Engineer: What surface does this minibinder cover on its target, shikimate kinase from Paenibacillaceae? Here are the sequences.

Target: MKGRNVVLIGPMGTGKSTVGKALAEKLGWTFIDTDAVIEKKAGATIPAIFAQQGEPAFRSLESETIVEALQGEQRIVSTGGGAVLAEQNRDAMKAGGFVVALRATEETIISRVGNDDNRPLLQGNAAERVRRLLEERKHAYDFADAMVDTTDKPVEDIVEWIASRLPGGEA

Starting binder: MSAEEEFEKLRAQLRMRELVEELDRVAEGRDLEAFSEFMAELLRVPESEISDAFLEYALEPYYDFRQRLQ

Predicted complex (target, then binder):
């Protein structure tokens, strides 16, 4: 049943973890961050997994973790930004829950990695590298059941919006 | 694989391990400015040395770290 779990997808800087925790608290559900589960299973951070075992090993562990997370119910499952690139992951998400894409403008995401308006981390080529990554992903989340822009919105409003869209039903 | 390709692969591997050690150190601390300065340095590393996929996962802990400090 679609409403038995919620799956949060979206690029970095859109607030998946913050929204996910708040939504889980509102619903009395369990919050699961698949990246955190991956790190616990591997005994290493994700960048360390890349350095030690390579991206394919990480992606296999990511897929396994997503399937496992969605075998239960009443879970808010947050996923890494690239998890949606594998078709089997998209299929598992759609079968296992209500998929919500969080988005924000490129300008907002880029500004969020800086310290303040006067000292941005992302200048010139660095900013362009992040823009290219986001552009390559611009359609990757279109399969979601719902999409919400998190730019300049209180977390509570985003959470209320998602909760109101959940497929109804006593389970 | 040519000897040149094997050497480049080894060098990239060593650089990535060094970057991960520094990332772990700054992420474990509580100094946002140090973490921010490391992220700026990381973003200047050429694509030939670190991939965009790796970079995405390096940036996510930084973003989460900033959110927790607010």
């Amino acid at each position: 049943m679609k409403g038995r779990n919620v799956v949060l997808i979206g690029p970095m800087g859109t607030g998946k973890s913050t929204v996910g925790k708040a939504l889980a608290e509102k619903l009395g559900w369990t919050f699961i961050d698949t990246d955190a589960v991956i790190e616990k299973k591997a005994g290493a951070t994700i960048p360390a997994i890349f350095a030690q075992q390579g991206e394919p090993a990480f992606r296999s562990l990511e897929s396994e973790t997503i399937v496992e997370a969605l075998q239960g119910e009443q879970r808010i499952v947050s996923t890494g930004g690239g998890a949606v690139l594998a078709e089997q992951n998209r299929d598992a998400m759609k079968a296992g829950g209500f998929v919500v894409a969080l988005r924000a403008t490129e300008e907002t995401i880029i500004s969020r990695v800086g310290n303040d308006d006067n000292r941005p981390l992302l200048q010139g080529n660095a900013a362009e590298r992040v823009r290219r990554l986001l552009e390559e992903r611009k359609h990757a989340y279109d399969f979601a059941d719902a999409m919400v822009d998190t730019t300049d919105k209180p977390v509570e409003d985003i959470v209320e919006w998602i909760a109101s869209r959940l497929p109804g039903g006593e389970a | 694989m040519s000897a040149e390709e094997e050497f480049e692969k080894l060098r990239a591997q060593l650089r990535m391990r060094e970057l991960v050690e520094e990332l772990d150190r700054v992420a474990e601390g509580r100094d946002l400015e140090a973490f921010s300065e490391f992220m700026a340095e990381l973003l200047r590393v050429p694509e030939s040395e670190i991939s965009d996929a790796f970079l995405e996962y390096a940036l996510e802990p930084y973003y989460d770290f900033r959110q927790r400090l607010q």

Analyst: It covers helices and loops that mix hydrophobic side chains, such as the target's Met12, Pro47 and Phe50, with a series of arginines, including Arg112, Arg129, Arg132 and Arg137. The binder's third helix supplies most of the contacts, joined by the other helices and a loop. Nothing here has been made or tested, so all structures and effects on binding are predictions.

Engineer: What does L32E do, in the binder's second helix?

Analyst: The modelled interface is about as good as before. Leu32 has no lasting contact with the target, whereas the glutamate forms a salt bridge with the target's Arg119. The binder's Gln13 and Arg17 also gain hydrogen bonds to the backbone of target Ala51. These additions bring no clear benefit, perhaps because exposed polar groups are already well served by water. The starting design remains the current lead.

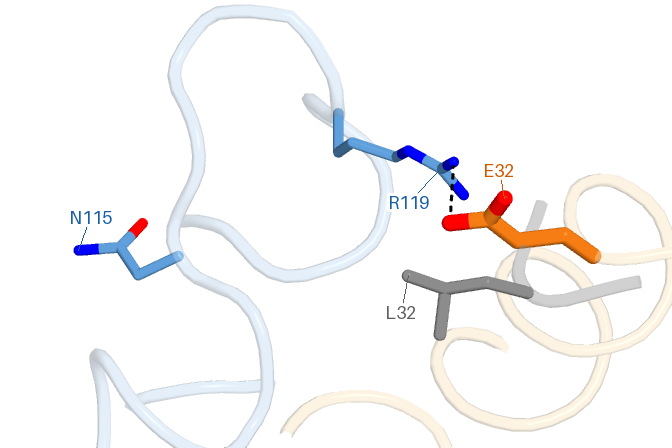
L32E near the target's Asn115 and Arg119, with the old side chain gray, the new one orange and target residues blue. Dashes in these pictures mark polar contacts in a single prediction; a bond that most other predictions lack is treated as absent in the text.

Engineer: What about S36R+E47A?

Analyst: The pair is predicted to weaken binding greatly. Ser36, in the second helix, only grazes the target's Leu121. Glu47, in the binder's loop, rests against target Arg129 and forms a salt bridge with Arg132, which alanine cannot do. The variant has no reliable placement on the target, so its new contacts are unknown, and this result cannot divide the blame between the swaps.

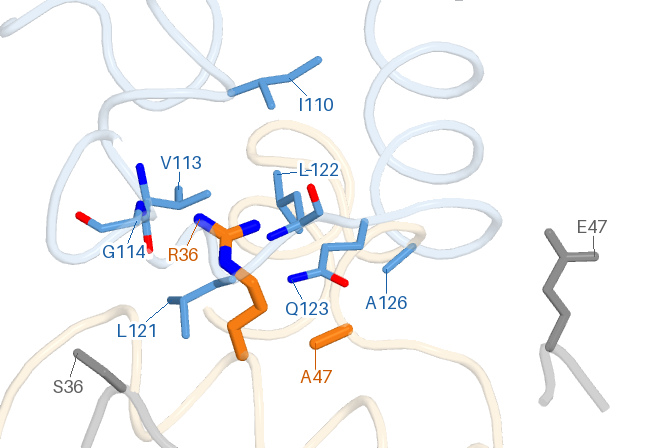
S36R+E47A overlaid on the earlier pose, with target residues including Val113, Leu121 and Leu122.

Engineer: How does S51D+Y63F fare?

Analyst: The modelled interface deteriorates sharply, and the binding position becomes uncertain. Ser51 in the loop brushes the target's Arg129, while Tyr63 in the third helix lies against its Arg112. An aspartate near arginine sounds attractive, and phenylalanine drops only a hydroxyl, so the contacts offer no clear explanation.

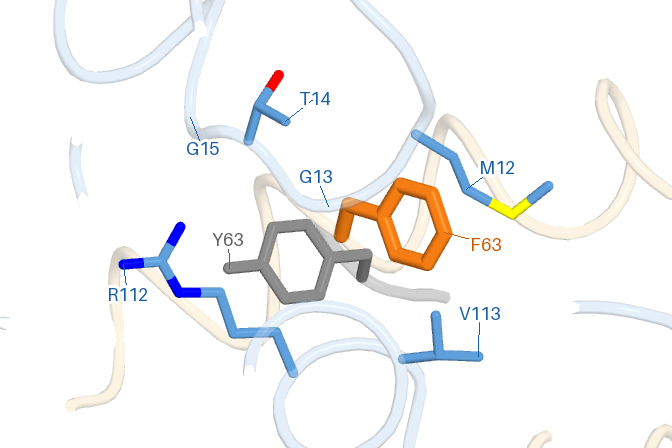
Y63F with target residues including Met12, Gly13, Arg112 and Val113.

Engineer: And V45L+P46M, both in the binder's loop?

Analyst: The predicted effect is strongly negative. Val45 hydrogen-bonds through its backbone to the target's Arg129, which Pro46 touches lightly. Leucine keeps the same backbone groups, but replacing proline removes a restraint on the chain. The loop may lose its shape, though no dependable bound structure emerges to confirm that.

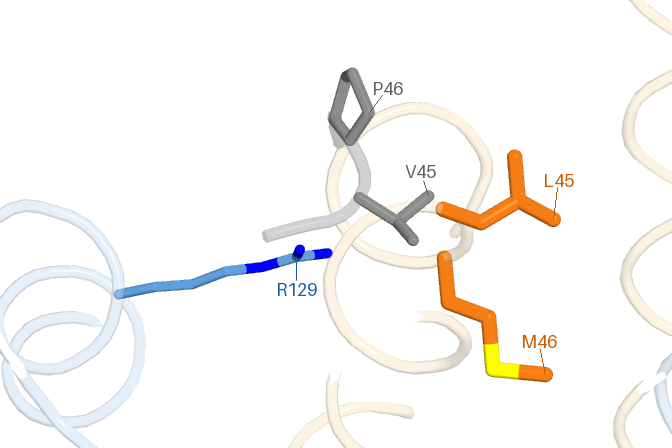
V45L+P46M overlaid on the earlier pose, beside the target's Arg129.

Engineer: What happens with E47Y+I50G?

Analyst: Predicted binding weakens a great deal, with no settled arrangement of the complex. Tyrosine lacks the charge that Glu47 offers the target's Arg132. Ile50 makes a backbone hydrogen bond to target Arg129, and glycine could make that stretch of loop too flexible to hold it. Either swap, or both, could be responsible.

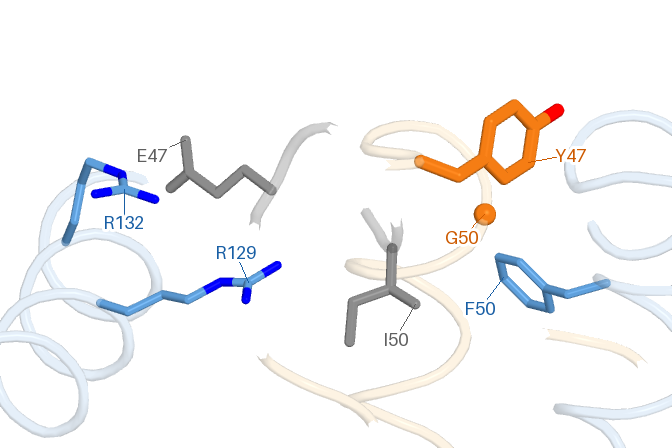
E47Y+I50G overlaid on the earlier pose, with the target's Phe50, Arg129 and Arg132.

Engineer: What does E56S do in the third helix?

Analyst: It is predicted to weaken binding. Glu56 lies against the target's Met12 and Leu133 and forms a salt bridge with Arg137. Serine is short and neutral, so it probably gives up both the packing and the charge pairing, although the variant's placement is too uncertain to show this.

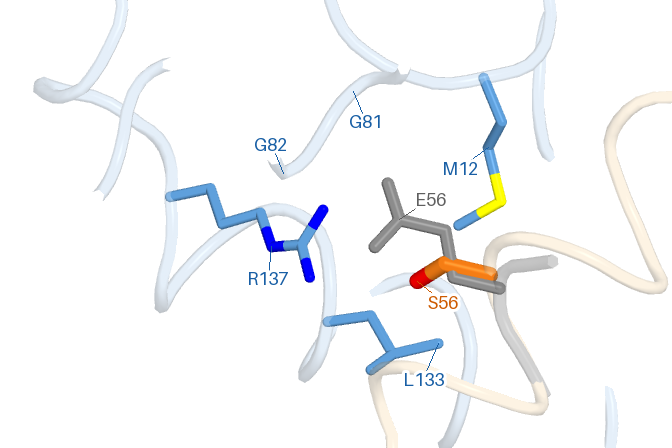
E56S with target residues including Met12, Leu133 and Arg137.

Engineer: How about A27G+A53D?

Analyst: The modelled interface deteriorates badly and has no trustworthy geometry. Ala27, in the first helix, makes no persistent target contact, but glycine tends to destabilize helices. Ala53, in the third, sits against the target's Phe50, where an aspartate would press a charge onto a nonpolar ring. Both explanations are plausible, and the pair does not separate them.

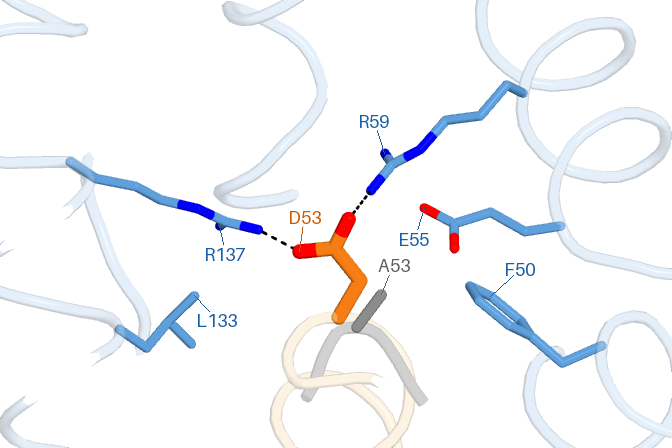
A53D with target residues including Phe50, Glu55 and Arg59.

Engineer: And R17V+Y63K?

Analyst: This pair has a large negative effect on predicted binding. Arg17, in the first helix, just reaches the target's Ala51, and valine is shorter and less suited to a helix. Lysine would replace the ring of Tyr63 with a positive charge beside target Arg112. Repulsion is possible here, but would not explain the earlier variant containing Y63F. With no reliable structure and a second swap each time, the role of position 63 stays unresolved.

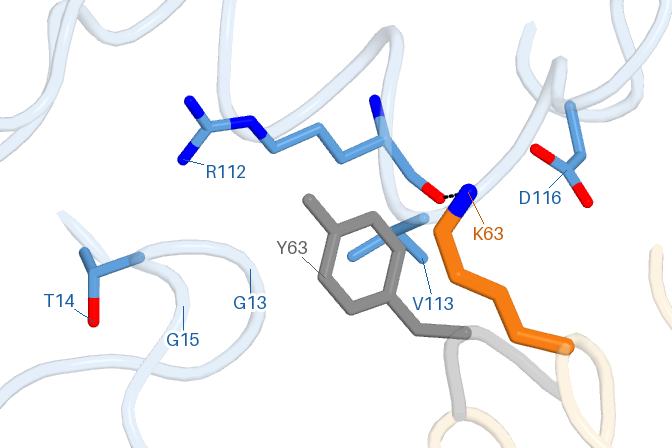
Y63K with target residues including Gly13, Arg112 and Asp116.

Engineer: What does S36R do alone?

Analyst: Even alone, it is predicted to weaken binding severely. A small serine at the edge of the target's Leu121 becomes a long, positive side chain near a loop that also carries Arg119. Crowding or repulsion may be the cause, though the binder has no clear placement. This swap could account for the S36R+E47A result, which therefore says little about E47A.

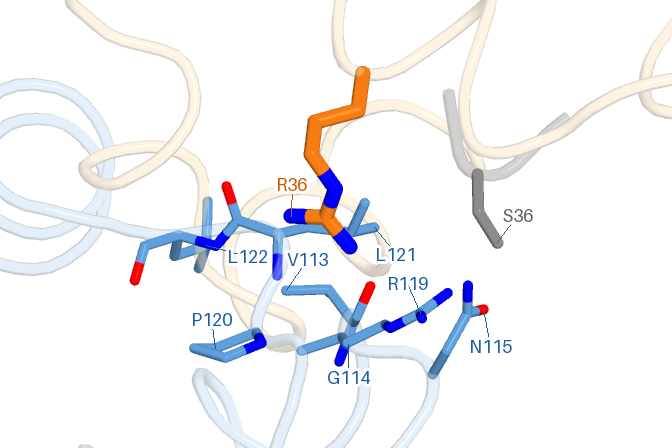
S36R overlaid on the earlier pose, with target residues including Arg119, Leu121 and Leu122.

Engineer: What comes of E56H?

Analyst: The modelled interface deteriorates, leaving the binding position in doubt. Histidine has more bulk than serine to offer the target's Met12 and Leu133, yet it also lacks a negative charge for Arg137. That shared loss suggests the salt bridge matters.

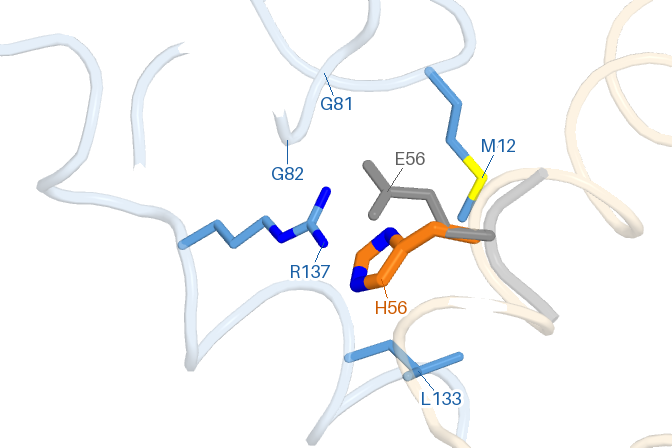
E56H with target residues including Met12, Gly81 and Arg137.

Engineer: What about D24T, in the first helix?

Analyst: Its predicted effect is negative, and no reliable complex emerges. Asp24 makes only glancing contact with the target's Thr45, which hardly explains the result. Threonine removes a charge and branches close to the backbone, which helices tend to disfavor, so the cost may lie partly within the binder.

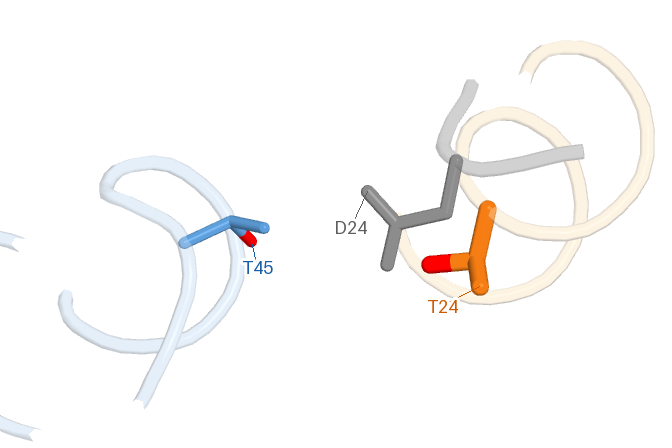
D24T beside the target's Thr45.

Engineer: How does E47W come out?

Analyst: Binding is predicted to weaken markedly. Tryptophan could in principle stack against an arginine, but it cannot reproduce the salt bridge from Glu47 to the target's Arg132, and it needs more room beside Arg129. Its actual contacts are uncertain. This single swap supports a preference for the acid, consistent with both earlier variants that remove it.

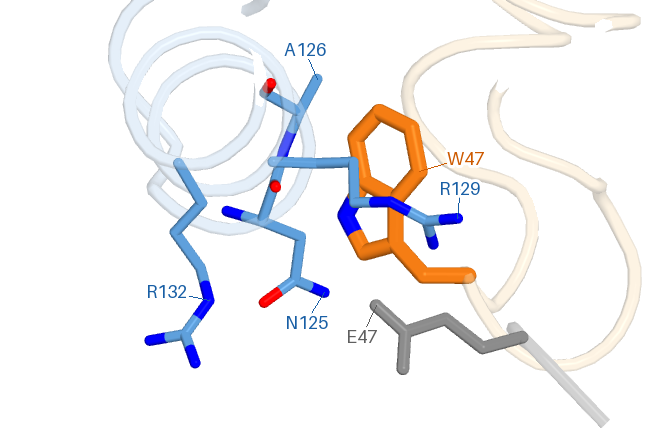
E47W overlaid on the earlier pose, with target residues including Arg129 and Arg132.

Engineer: And E56Y+R66F?

Analyst: The modelled interface deteriorates greatly, with no firm placement. Position 56 again loses its charge for the target's Arg137. Arg66, further along the third helix, lies against target Arg112 and hydrogen-bonds to the backbones of Arg112 and Gly114, bonds that a phenylalanine side chain cannot make. The drop exceeds those for E56S and E56H, but that could reflect tyrosine's bulk, R66F, or both.

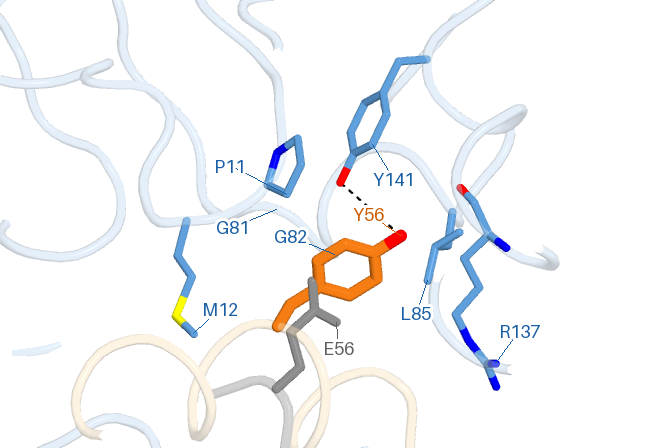
E56Y with target residues including Met12, Gly81, Arg137 and Tyr141.

Engineer: What does P61K+D64E do?

Analyst: The modelled interface improves, and this variant becomes the current lead. Both positions are in the third helix, and neither starts with a steady target contact. Lys61 still has none, while Glu64 comes near the target's Asp33, a like charge.

Elsewhere, the binder's Asp24 settles against target Thr45. The binder's Tyr57 leaves target Phe50 and Phe58, packs against Pro47 and gains a hydrogen bond to Glu39. The backbone bond from binder Val45 to target Arg129 disappears. Proline disrupts helices, and glutamate suits them better than aspartate, so a better-formed helix is a reasonable inference. Neither swap can take the credit alone.

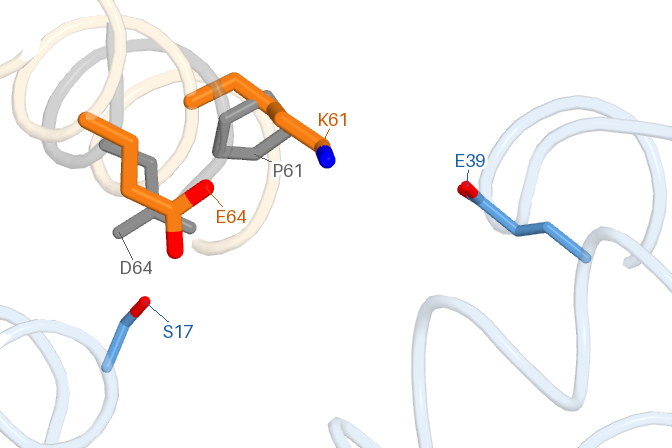
P61K+D64E with the target's Ser17 and Glu39.

Engineer: On that lead, what does I50M+L59F do?

Analyst: The predicted effect is negative, so the current lead stays. Met50 keeps the loop's backbone hydrogen bond to the target's Arg129. Phe59, in the third helix, meets the same target residues as Leu59: Met12, Val113 and Leu122. The binder's Arg66 gains contact with target Asn115, while its Tyr63 loses contact with Val113. The larger ring may nudge the helix, but such similar contacts do not settle the cause.

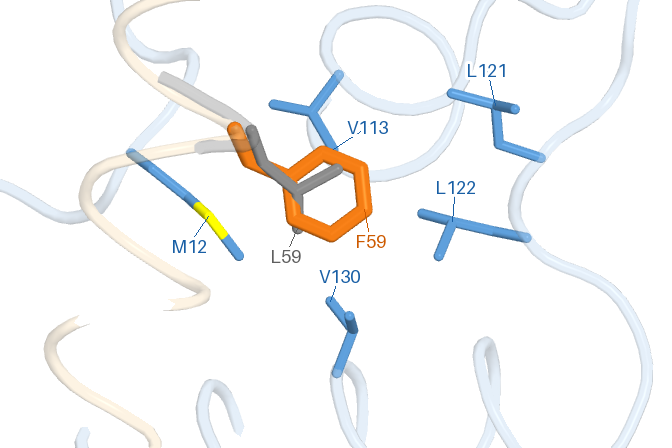
L59F with target residues including Met12, Val113 and Leu122.

Engineer: What about V20A, in the first helix?

Analyst: It is predicted to strengthen binding greatly and is carried forward. Val20 lies against the target's Pro47 and Ala48, while alanine keeps only Pro47. Meanwhile, the binder's Asp24 gains contact with Pro47, and its Glu56 with target Gly81. The smaller side chain may let the binder seat more closely, and alanine also favors a helix.

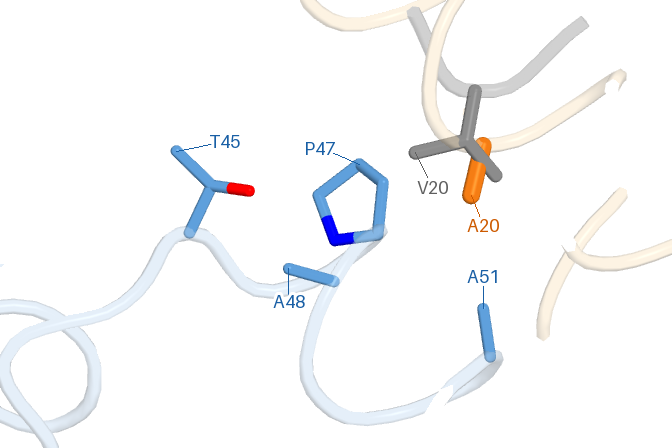
V20A with the target's Thr45, Pro47, Ala48 and Ala51.

Engineer: Which design is best overall?

Analyst: The one carrying V20A+P61K+D64E. Its modelled interface is confidently placed and much improved over the start.

Final binder: MSAEEEFEKLRAQLRMRELAEELDRVAEGRDLEAFSEFMAELLRVPESEISDAFLEYALEKYYEFRQRLQ

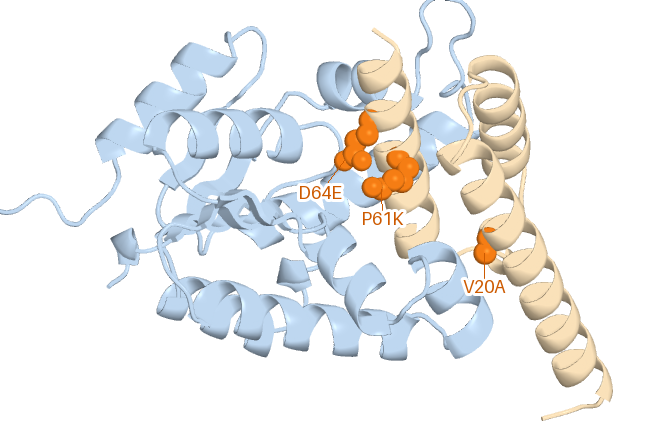
The whole final complex, with the target pale blue, the binder pale orange and side chains that differ from the start as orange spheres.

Engineer: So what does this target want from a binder?

Analyst: The predictions favor acids facing its arginines. Single swaps support Glu47 opposite the target's Arg132 and Glu56 opposite Arg137. The binder's Asp52 and Glu33 also pair with target Arg129 and Arg119, though neither is varied here.

Hydrophobic packing surrounds those charges. The binder's Ala20, Leu23, Phe54 and Tyr57 meet the target's Pro47, and its Ala53 and Phe54 meet Phe50. Binder Leu59 covers target Met12 and Val113, while Met39, Leu43 and Tyr62 gather around Leu121. Position 20 favors small alanine over valine, and Lys61 with Glu64 is favored as a pair, probably for helix shape.

The predictions argue against arginine at binder position 36, threonine at 24, and removing the acids at 47 or 56. On the weaker evidence of paired swaps, they also favor preserving the loop around Pro46 and Ile50, keeping Ala53 small and nonpolar, and retaining Leu59, Tyr63 and Arg66. An extra contact alone is no assurance of stronger predicted binding.